# A nanobody against a Methylobacter AIG2-like protein

The target is a gamma-glutamylcyclotransferase AIG2-like domain-containing protein from Methylobacter, possibly just one domain of it. The site is a mostly helical surface, mixing charged, aromatic and aliphatic side chains, with some adjoining loop residues.

Target sequence: MNYEYIFVYGTLRRGTNSEMHHLLAKHAEFVDEATYRGKLYKVNDYPGVVPSNDPNAIVHGEVYLLHHADIVLLRLDQYEEYGPEFSQPNEYIREKQEVFLRSGSGITAWVYLYNRPLKALS

Starting nanobody: EVQLVESGGGLVQAGGSLRLSCAASGFTFEPESMDWYRQAPGKQRVVVASIFSNGSIRYSNSVKGRFTISRDNAKNTVYLQMNSLKPEDTAVYYCAALVFDEDSDKLSEYWGQGTQVTVSS

Folding the sequences together gives this model.
Amino acid sequence: MNYEYIFVYGTLRRGTNSEMHHLLAKHAEFVDEATYRGKLYKVNDYPGVVPSNDPNAIVHGEVYLLHHADIVLLRLDQYEEYGPEFSQPNEYIREKQEVFLRSGSGITAWVYLYNRPLKALS
Amino acid sequence: EVQLVESGGGLVQAGGSLRLSCAASGFTFEPESMDWYRQAPGKQRVVVASIFSNGSIRYSNSVKGRFTISRDNAKNTVYLQMNSLKPEDTAVYYCAALVFDEDSDKLSEYWGQGTQVTVSS
């Protein structure tokens, strides 16, 4: 079986008009709350996460199991402006990362990571 | 049956403008997105502009600031206003829709037949 998981972070419970939340509600099943070893920043009113080697760095989020993963990921990439057709370097990139469920179990999930120099205090 | 029909293509001089239309019909469910793609000779089909069900709009870097996507829900029509056209914009332009059928749990892509845009130097 080819399972595709996605980890989402930030203000995931903001209104139903978020395109990411809209697509997940229709095309994914909620799996569990989860954590990612990374740091969360505010970037021009949007959340952004980068990986971290700091063992105390924790980003809280949710894991979903994607239905129609190839098509849904393509549309999420277009919405997030990830790909060669968009401004380079892409502001967010999608990579597989290890995330941890509430049980402590690790799984591999897709994560949109912030991909430009940090300006968290600017 | 879902149908997408593009129109408005043609030959135009560099620096000129064209407006493409995509008339959509046959939807049982509202599209998740409506999109414009283009395919230049010998190249892969690539996204140019998208409008999502929540009204969010995205453009490829090559057209940002020159092209404008819009939607008229009353006419079920999506438009692409193309200004400051360049020879590099020469391509077949396709309208696309992504539709989720809630009754069958099926996600489908629909495509028009395309309209040719040729920009002369």

Every structure and outcome here comes from prediction, with nothing measured. Numbering runs sequentially along each chain, not by an antibody scheme, and residues belong to the nanobody unless marked as the target's.

In the starting model, CDR2 lies against target E19, Q78 and Y79. D35 and E109 form salt bridges with target R75, CDR3 covers target H27, H68 and I71, and the framework reaches the loop around target E85.

## The CDR2 and CDR3 flanks

The first mutant, R58->T with F100->S, is computed to be about neutral. The pose shifts, T58 meets target E19 in place of Y79 and E81, and S100 only grazes target H27. New hydrogen bonds, from E32 to target H27 and S33 to target R75, may offset the losses. The starting design remains the running best.

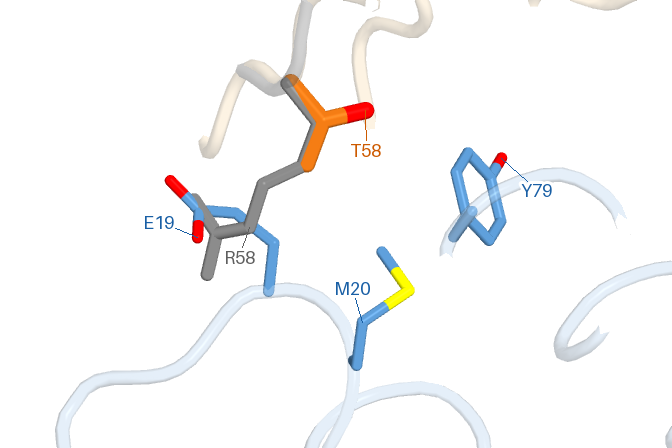
R58->T near target E19, M20 and Y79, with the old binder laid onto the new pose, the old side chain gray, the new one orange and target residues blue. The close-ups each come from a single predicted structure, whose polar contacts are dashed; the discussion ignores those that don't recur across predictions.

N54->G with L107->P is expected to help. Glycine gives up most of the contact with target E19, while proline keeps target H68 and I71 but leaves H27. The S56 backbone gains a hydrogen bond to target E19, and S33 gains one to target R75. A more pliable CDR2 turn or a stiffer CDR3 could be responsible, and both changes are carried forward.

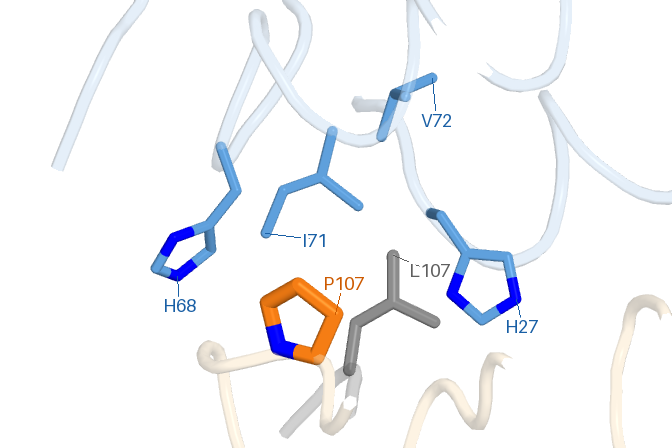
L107->P beside target H27, H68, I71 and V72.

Combining F52->H, L98->F and F100->L is computed to be strongly unfavorable. In the running best, F52 rests on target M20, Q78 and Y79, L98 on target I71 and R75, and F100 on target L23, H27 and V72. The mutant has no reliable pose, perhaps because packing is disturbed on both flanks at once, and it is dropped.

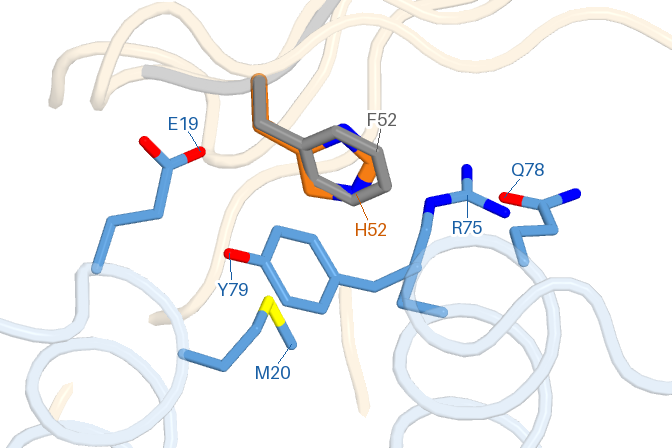
F52->H laid onto the earlier pose, with target E19, M20, R75, Q78 and Y79.

F52->I, S56->G and P107->L together are expected to hurt badly. They remove the ring against target Y79, the serine hydroxyl that bonds to target E19, and the proline beside target H68 and I71. A branched isoleucine and a looser turn may fit poorly, but the complex is too uncertain to show this, and none is kept.

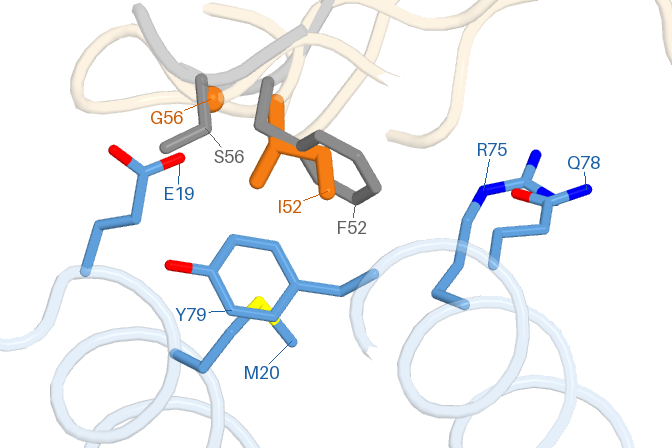
F52->I and S56->G on the earlier pose, near target E19, M20, Q78 and Y79.

## Around target R75 and H27

Pairing D35->R with F100->L is also expected to hurt greatly. Arginine replaces the salt-bridge partner of target R75 with a like charge, and leucine offers less surface where F100 meets target L23, H27 and V72. Repulsion is a plausible cause, although no dependable pose emerges and neither change is tested alone.

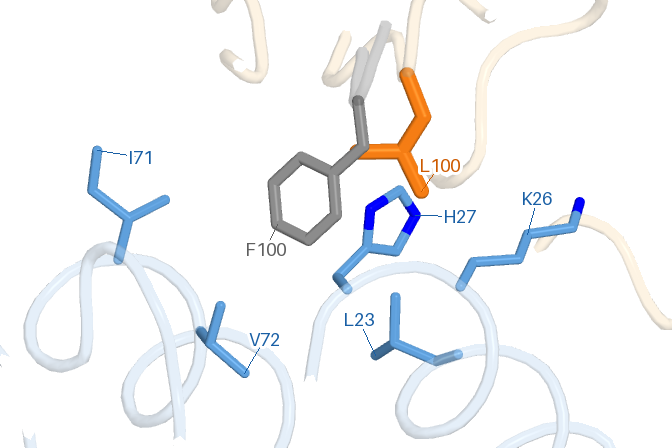
F100->L on the earlier pose, among target L23, K26, H27, I71 and V72.

F100->Y with P107->L is expected to make little difference, so the running best stands. Y100 keeps target H27 but loses L23 and V72, while L107 touches target H68 and I71 as proline does. This tolerance suggests that the CDR2 changes were the greater problem when P107->L accompanied F52->I and S56->G.

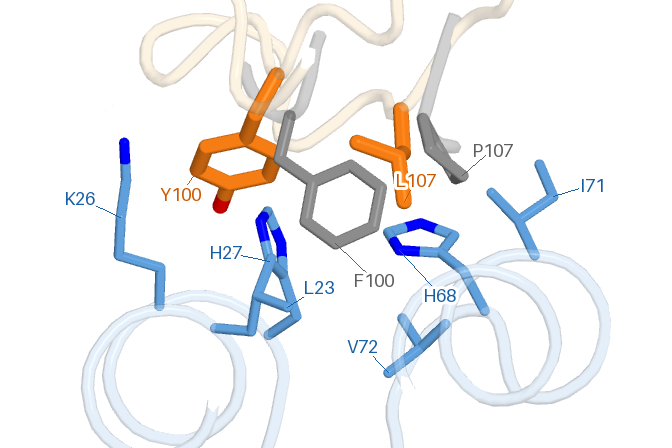
F100->Y and P107->L with target L23, H27, H68, I71 and V72.

## The surface around target E19 and Y79

F52->G with R58->P is computed to be highly unfavorable, and the mutant cannot be placed with confidence. Glycine strips away the packing against target M20, Q78 and Y79. Proline cannot reproduce the hydrogen bond from R58 to the target Y79 backbone, and may also distort the nanobody's own strand.

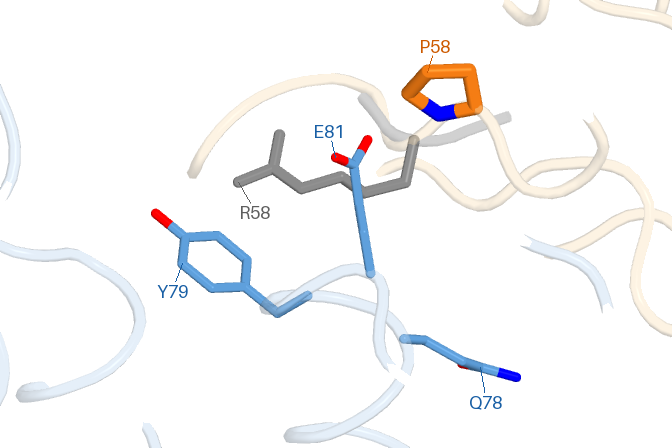
R58->P on the earlier pose, beside target Q78, Y79 and E81.

The mutant carrying S33->F and G54->D is computed to be favorable and becomes the running best. F33 trades serine's hydrogen bond to target R75 for packing against target L23 and R75, whose long side chain can support an aromatic ring. Where glycine made little contact, D54 bonds to target Y79, and neighboring S53 gains a bond to target E19. The gains apparently outweigh placing D54 near the like charge of target E19, though the two changes cannot be credited separately.

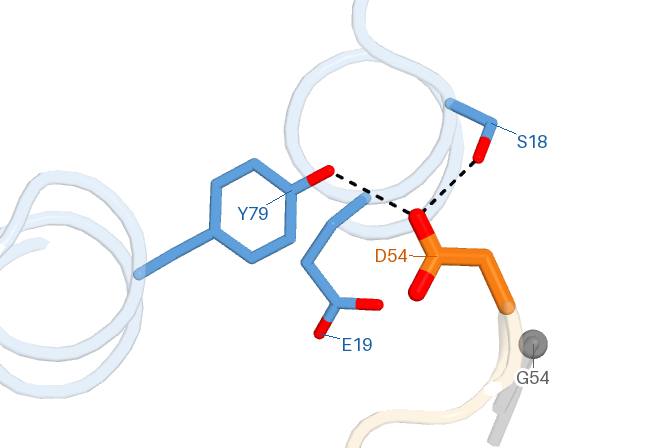
G54->D near target S18, E19 and Y79.

R58->W with E109->Y is expected to hurt severely. R58 bonds to the target Y79 backbone and lies along target Y79 and E81, despite the nearby positive charge of target R13. E109 has no steady contact by this stage. With no trustworthy pose for the mutant, the contacts do not reveal which aromatic is poorly accommodated in this setting.

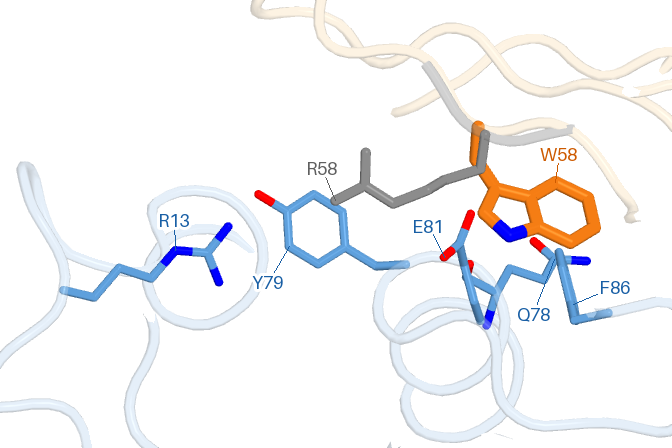
R58->W on the earlier pose, with target R13, Q78, Y79, E81 and F86.

Trimming two side chains, R58->G and L98->A, is computed to be very unfavorable. No convincing complex forms in the model. Glycine has nothing with which to reach target Y79 and E81, and alanine probably falls short of target I71, so both flanks may lose support.

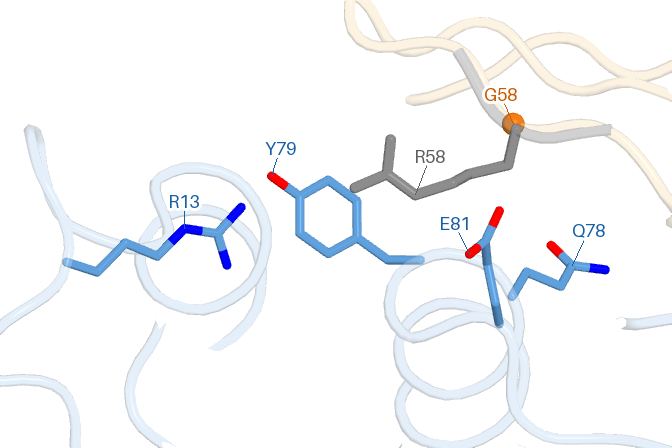
R58->G on the earlier pose, near target R13, Q78, Y79 and E81.

Together, D54->P, L98->V and F100->P are expected to hurt a great deal. They remove the hydrogen-bond partner of target Y79, shorten the side chain on target I71 and take the ring off target H27. Two new prolines could also reshape the loops, but the pose is too doubtful to tell.

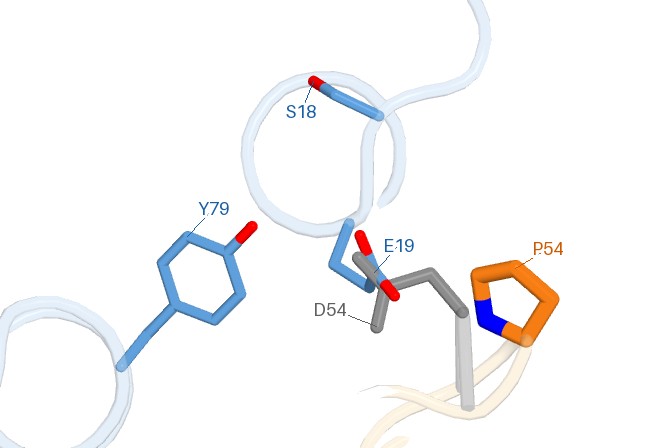
D54->P with target S18, E19 and Y79.

S53->D with R58->H is computed to be unfavorable. The nanobody shifts, and position 53 exchanges its hydrogen bond to target E19 for a salt bridge with target K26. H58 touches target E19 and Y79 but lacks arginine's bond to the target backbone, while Y37 and F52 lose contacts with target Q78. The new salt bridge seems insufficient compensation, and the running best is unchanged.

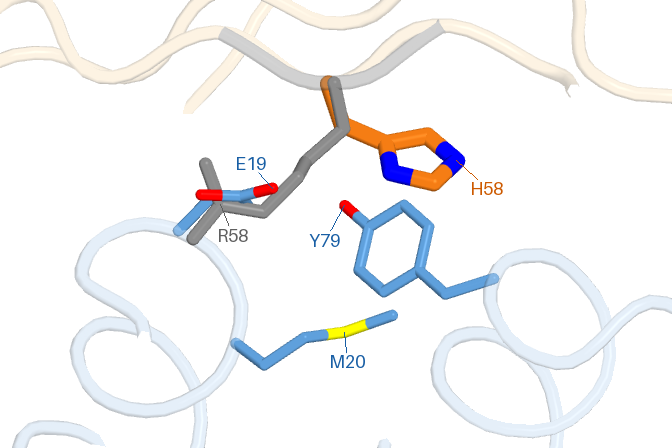
R58->H near target E19, M20 and Y79, with the old binder laid onto the new pose.

## CDR1 and CDR2 across the target's helices

D35->S with Y59->V is expected to hurt substantially, and leaves no reliable pose. Y59 only brushes target E81 and F86, whereas D35 pairs with target R75 as neutral serine cannot. Losing that salt bridge is the simpler explanation, though valine might also affect the nanobody's fold.

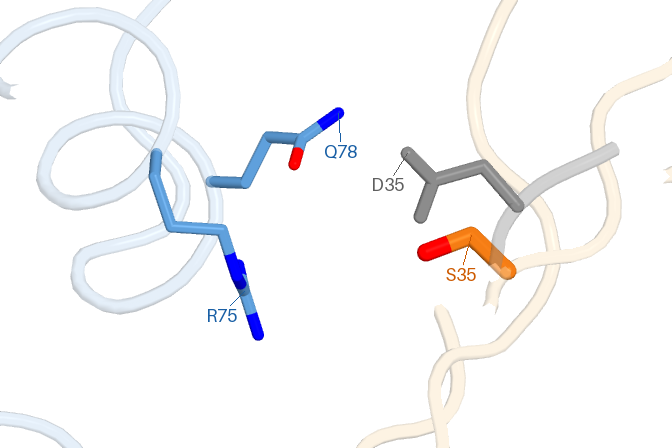
D35->S beside target R75 and Q78.

The combination of T28->I, F52->M and R58->W is expected to help, and all three are carried forward. In a shifted pose, M52 keeps target E19 and Y79 and exchanges target Q78 for H22. W58 lies against target E19 and Y79 and preserves the bond to the Y79 backbone, for which its indole NH is a suitable donor. D54 leaves target Y79 and the like charge of E19 to bond with target H22. Position 28 has no steady contact before or after.

Since tryptophan fared badly alongside F52 and Y109, its value appears to depend on context. A flexible methionine may make room for it.

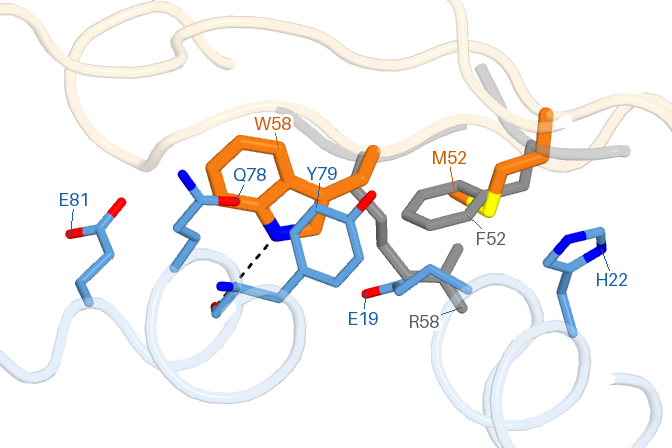
R58->W and F52->M among target E19, H22, Q78, Y79 and E81, with the old binder laid onto the new pose.

D54->N with W58->Y is computed to be strongly unfavorable, conservative as both changes look. Asparagine removes the charge beside target H22, and tyrosine brings a smaller ring and a differently placed donor to target E19 and Y79. Either could matter, and there is no credible pose to decide between them.

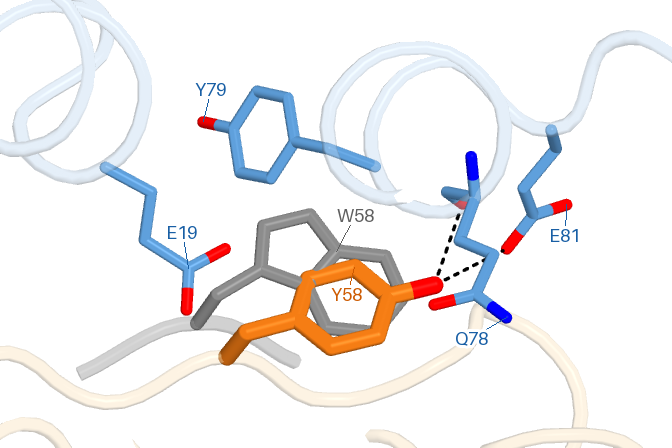
W58->Y with target E19, Q78, Y79 and E81.

M52->F with W58->Y is likewise expected to hurt badly, again without a dependable pose. A rigid ring replaces the methionine lying on target E19, H22 and Y79, and the indole that bonds to the target backbone is gone. F52 was accommodated in earlier designs, so suspicion falls on the tyrosine shared with the previous mutant, although it is never isolated.

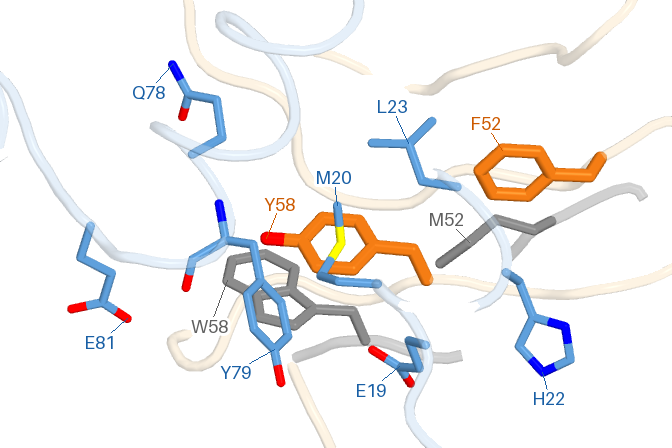
W58->Y and M52->F near target E19, H22, Q78 and Y79.

## The edge at target H68 and the center at R75

S104->D with D105->R is computed to be very unfavorable. Both original residues only skim target H68, as does R105, while D104 has no steady contact. Elsewhere E32 gains a salt bridge to target K26, but S50 loses its bond to target R75, W58 its bond to the target Y79 backbone, and S56 its contact with target S18. The local contacts do not explain so large an effect, which may be indirect.

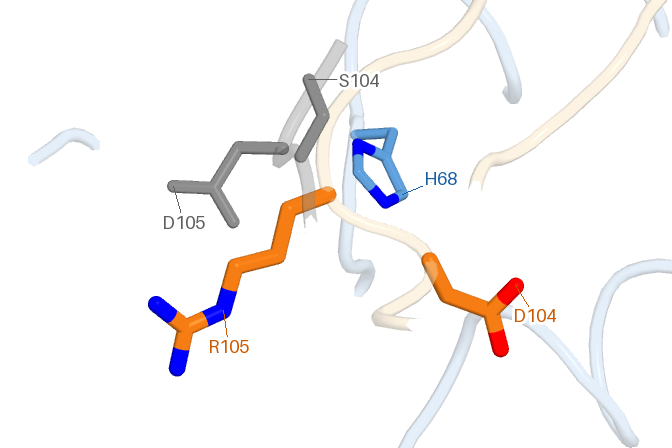
D105->R and S104->D beside target H68, with the old binder laid onto the new pose.

D35->Y, S50->W and W58->M are together expected to hurt severely. They remove the salt bridge to target R75, the serine's bonds to target R75 and Y79, and the indole's bond to the target Y79 backbone. Two bulky rings may also crowd the center, though the mutant cannot be reliably placed.

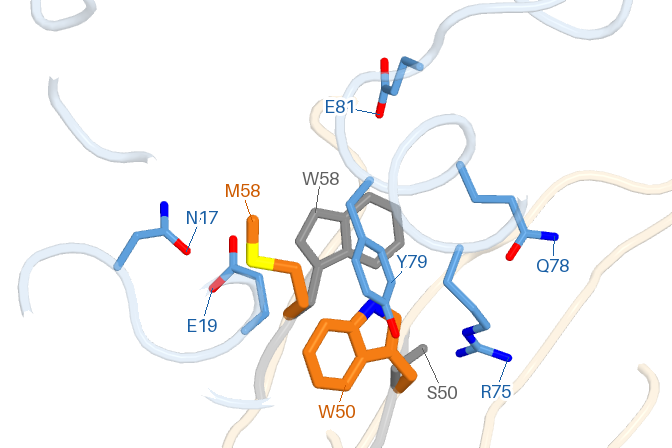
W58->M and S50->W on the earlier pose, with target E19, R75, Q78 and Y79.

## The whole interface

The overall best is the mutant that introduced T28->I, F52->M and R58->W. Relative to the start it also carries S33->F, N54->D (by way of glycine) and L107->P. It is computed to be far more favorable than the starting nanobody, with moderate confidence in the predicted interface.

Final sequence: EVQLVESGGGLVQAGGSLRLSCAASGFIFEPEFMDWYRQAPGKQRVVVASIMSDGSIWYSNSVKGRFTISRDNAKNTVYLQMNSLKPEDTAVYYCAALVFDEDSDKPSEYWGQGTQVTVSS

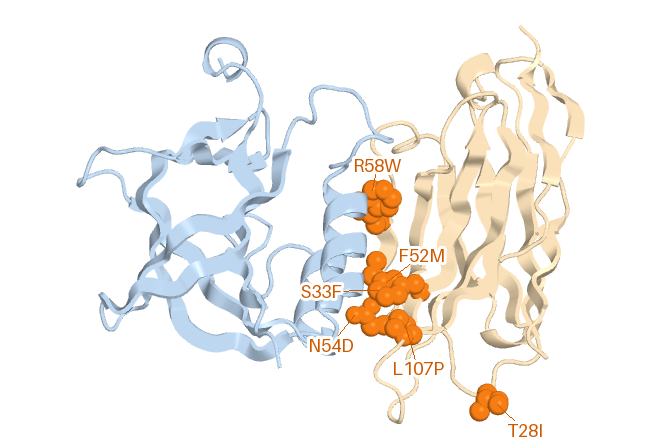
The final complex, with the target pale blue, the nanobody pale orange and side chains that differ from the start as orange spheres.

The predictions favor a binder that surrounds target R75 with an acid at position 35, a small hydrogen-bonding residue at 50, and an aromatic at 33 that also reaches target H22 and L23. Over target E19 and Y79 they favor flexible M52 paired with W58, which combines broad packing with a hydrogen bond to the target backbone. E32 and D54 supply polar partners for target H22, and Y37 supplies one for target Q78. In CDR3, nonpolar L98, F100 and P107 cover the patch around target I71, with some latitude at 100 and 107.

The predictions disfavor mutants that lose the acid at 35, resize L98, put glycine or proline at 58, exchange W58 for tyrosine or methionine, or rearrange the charges at 104 and 105. Every change was made alongside others, so these preferences are best supported in the combinations described.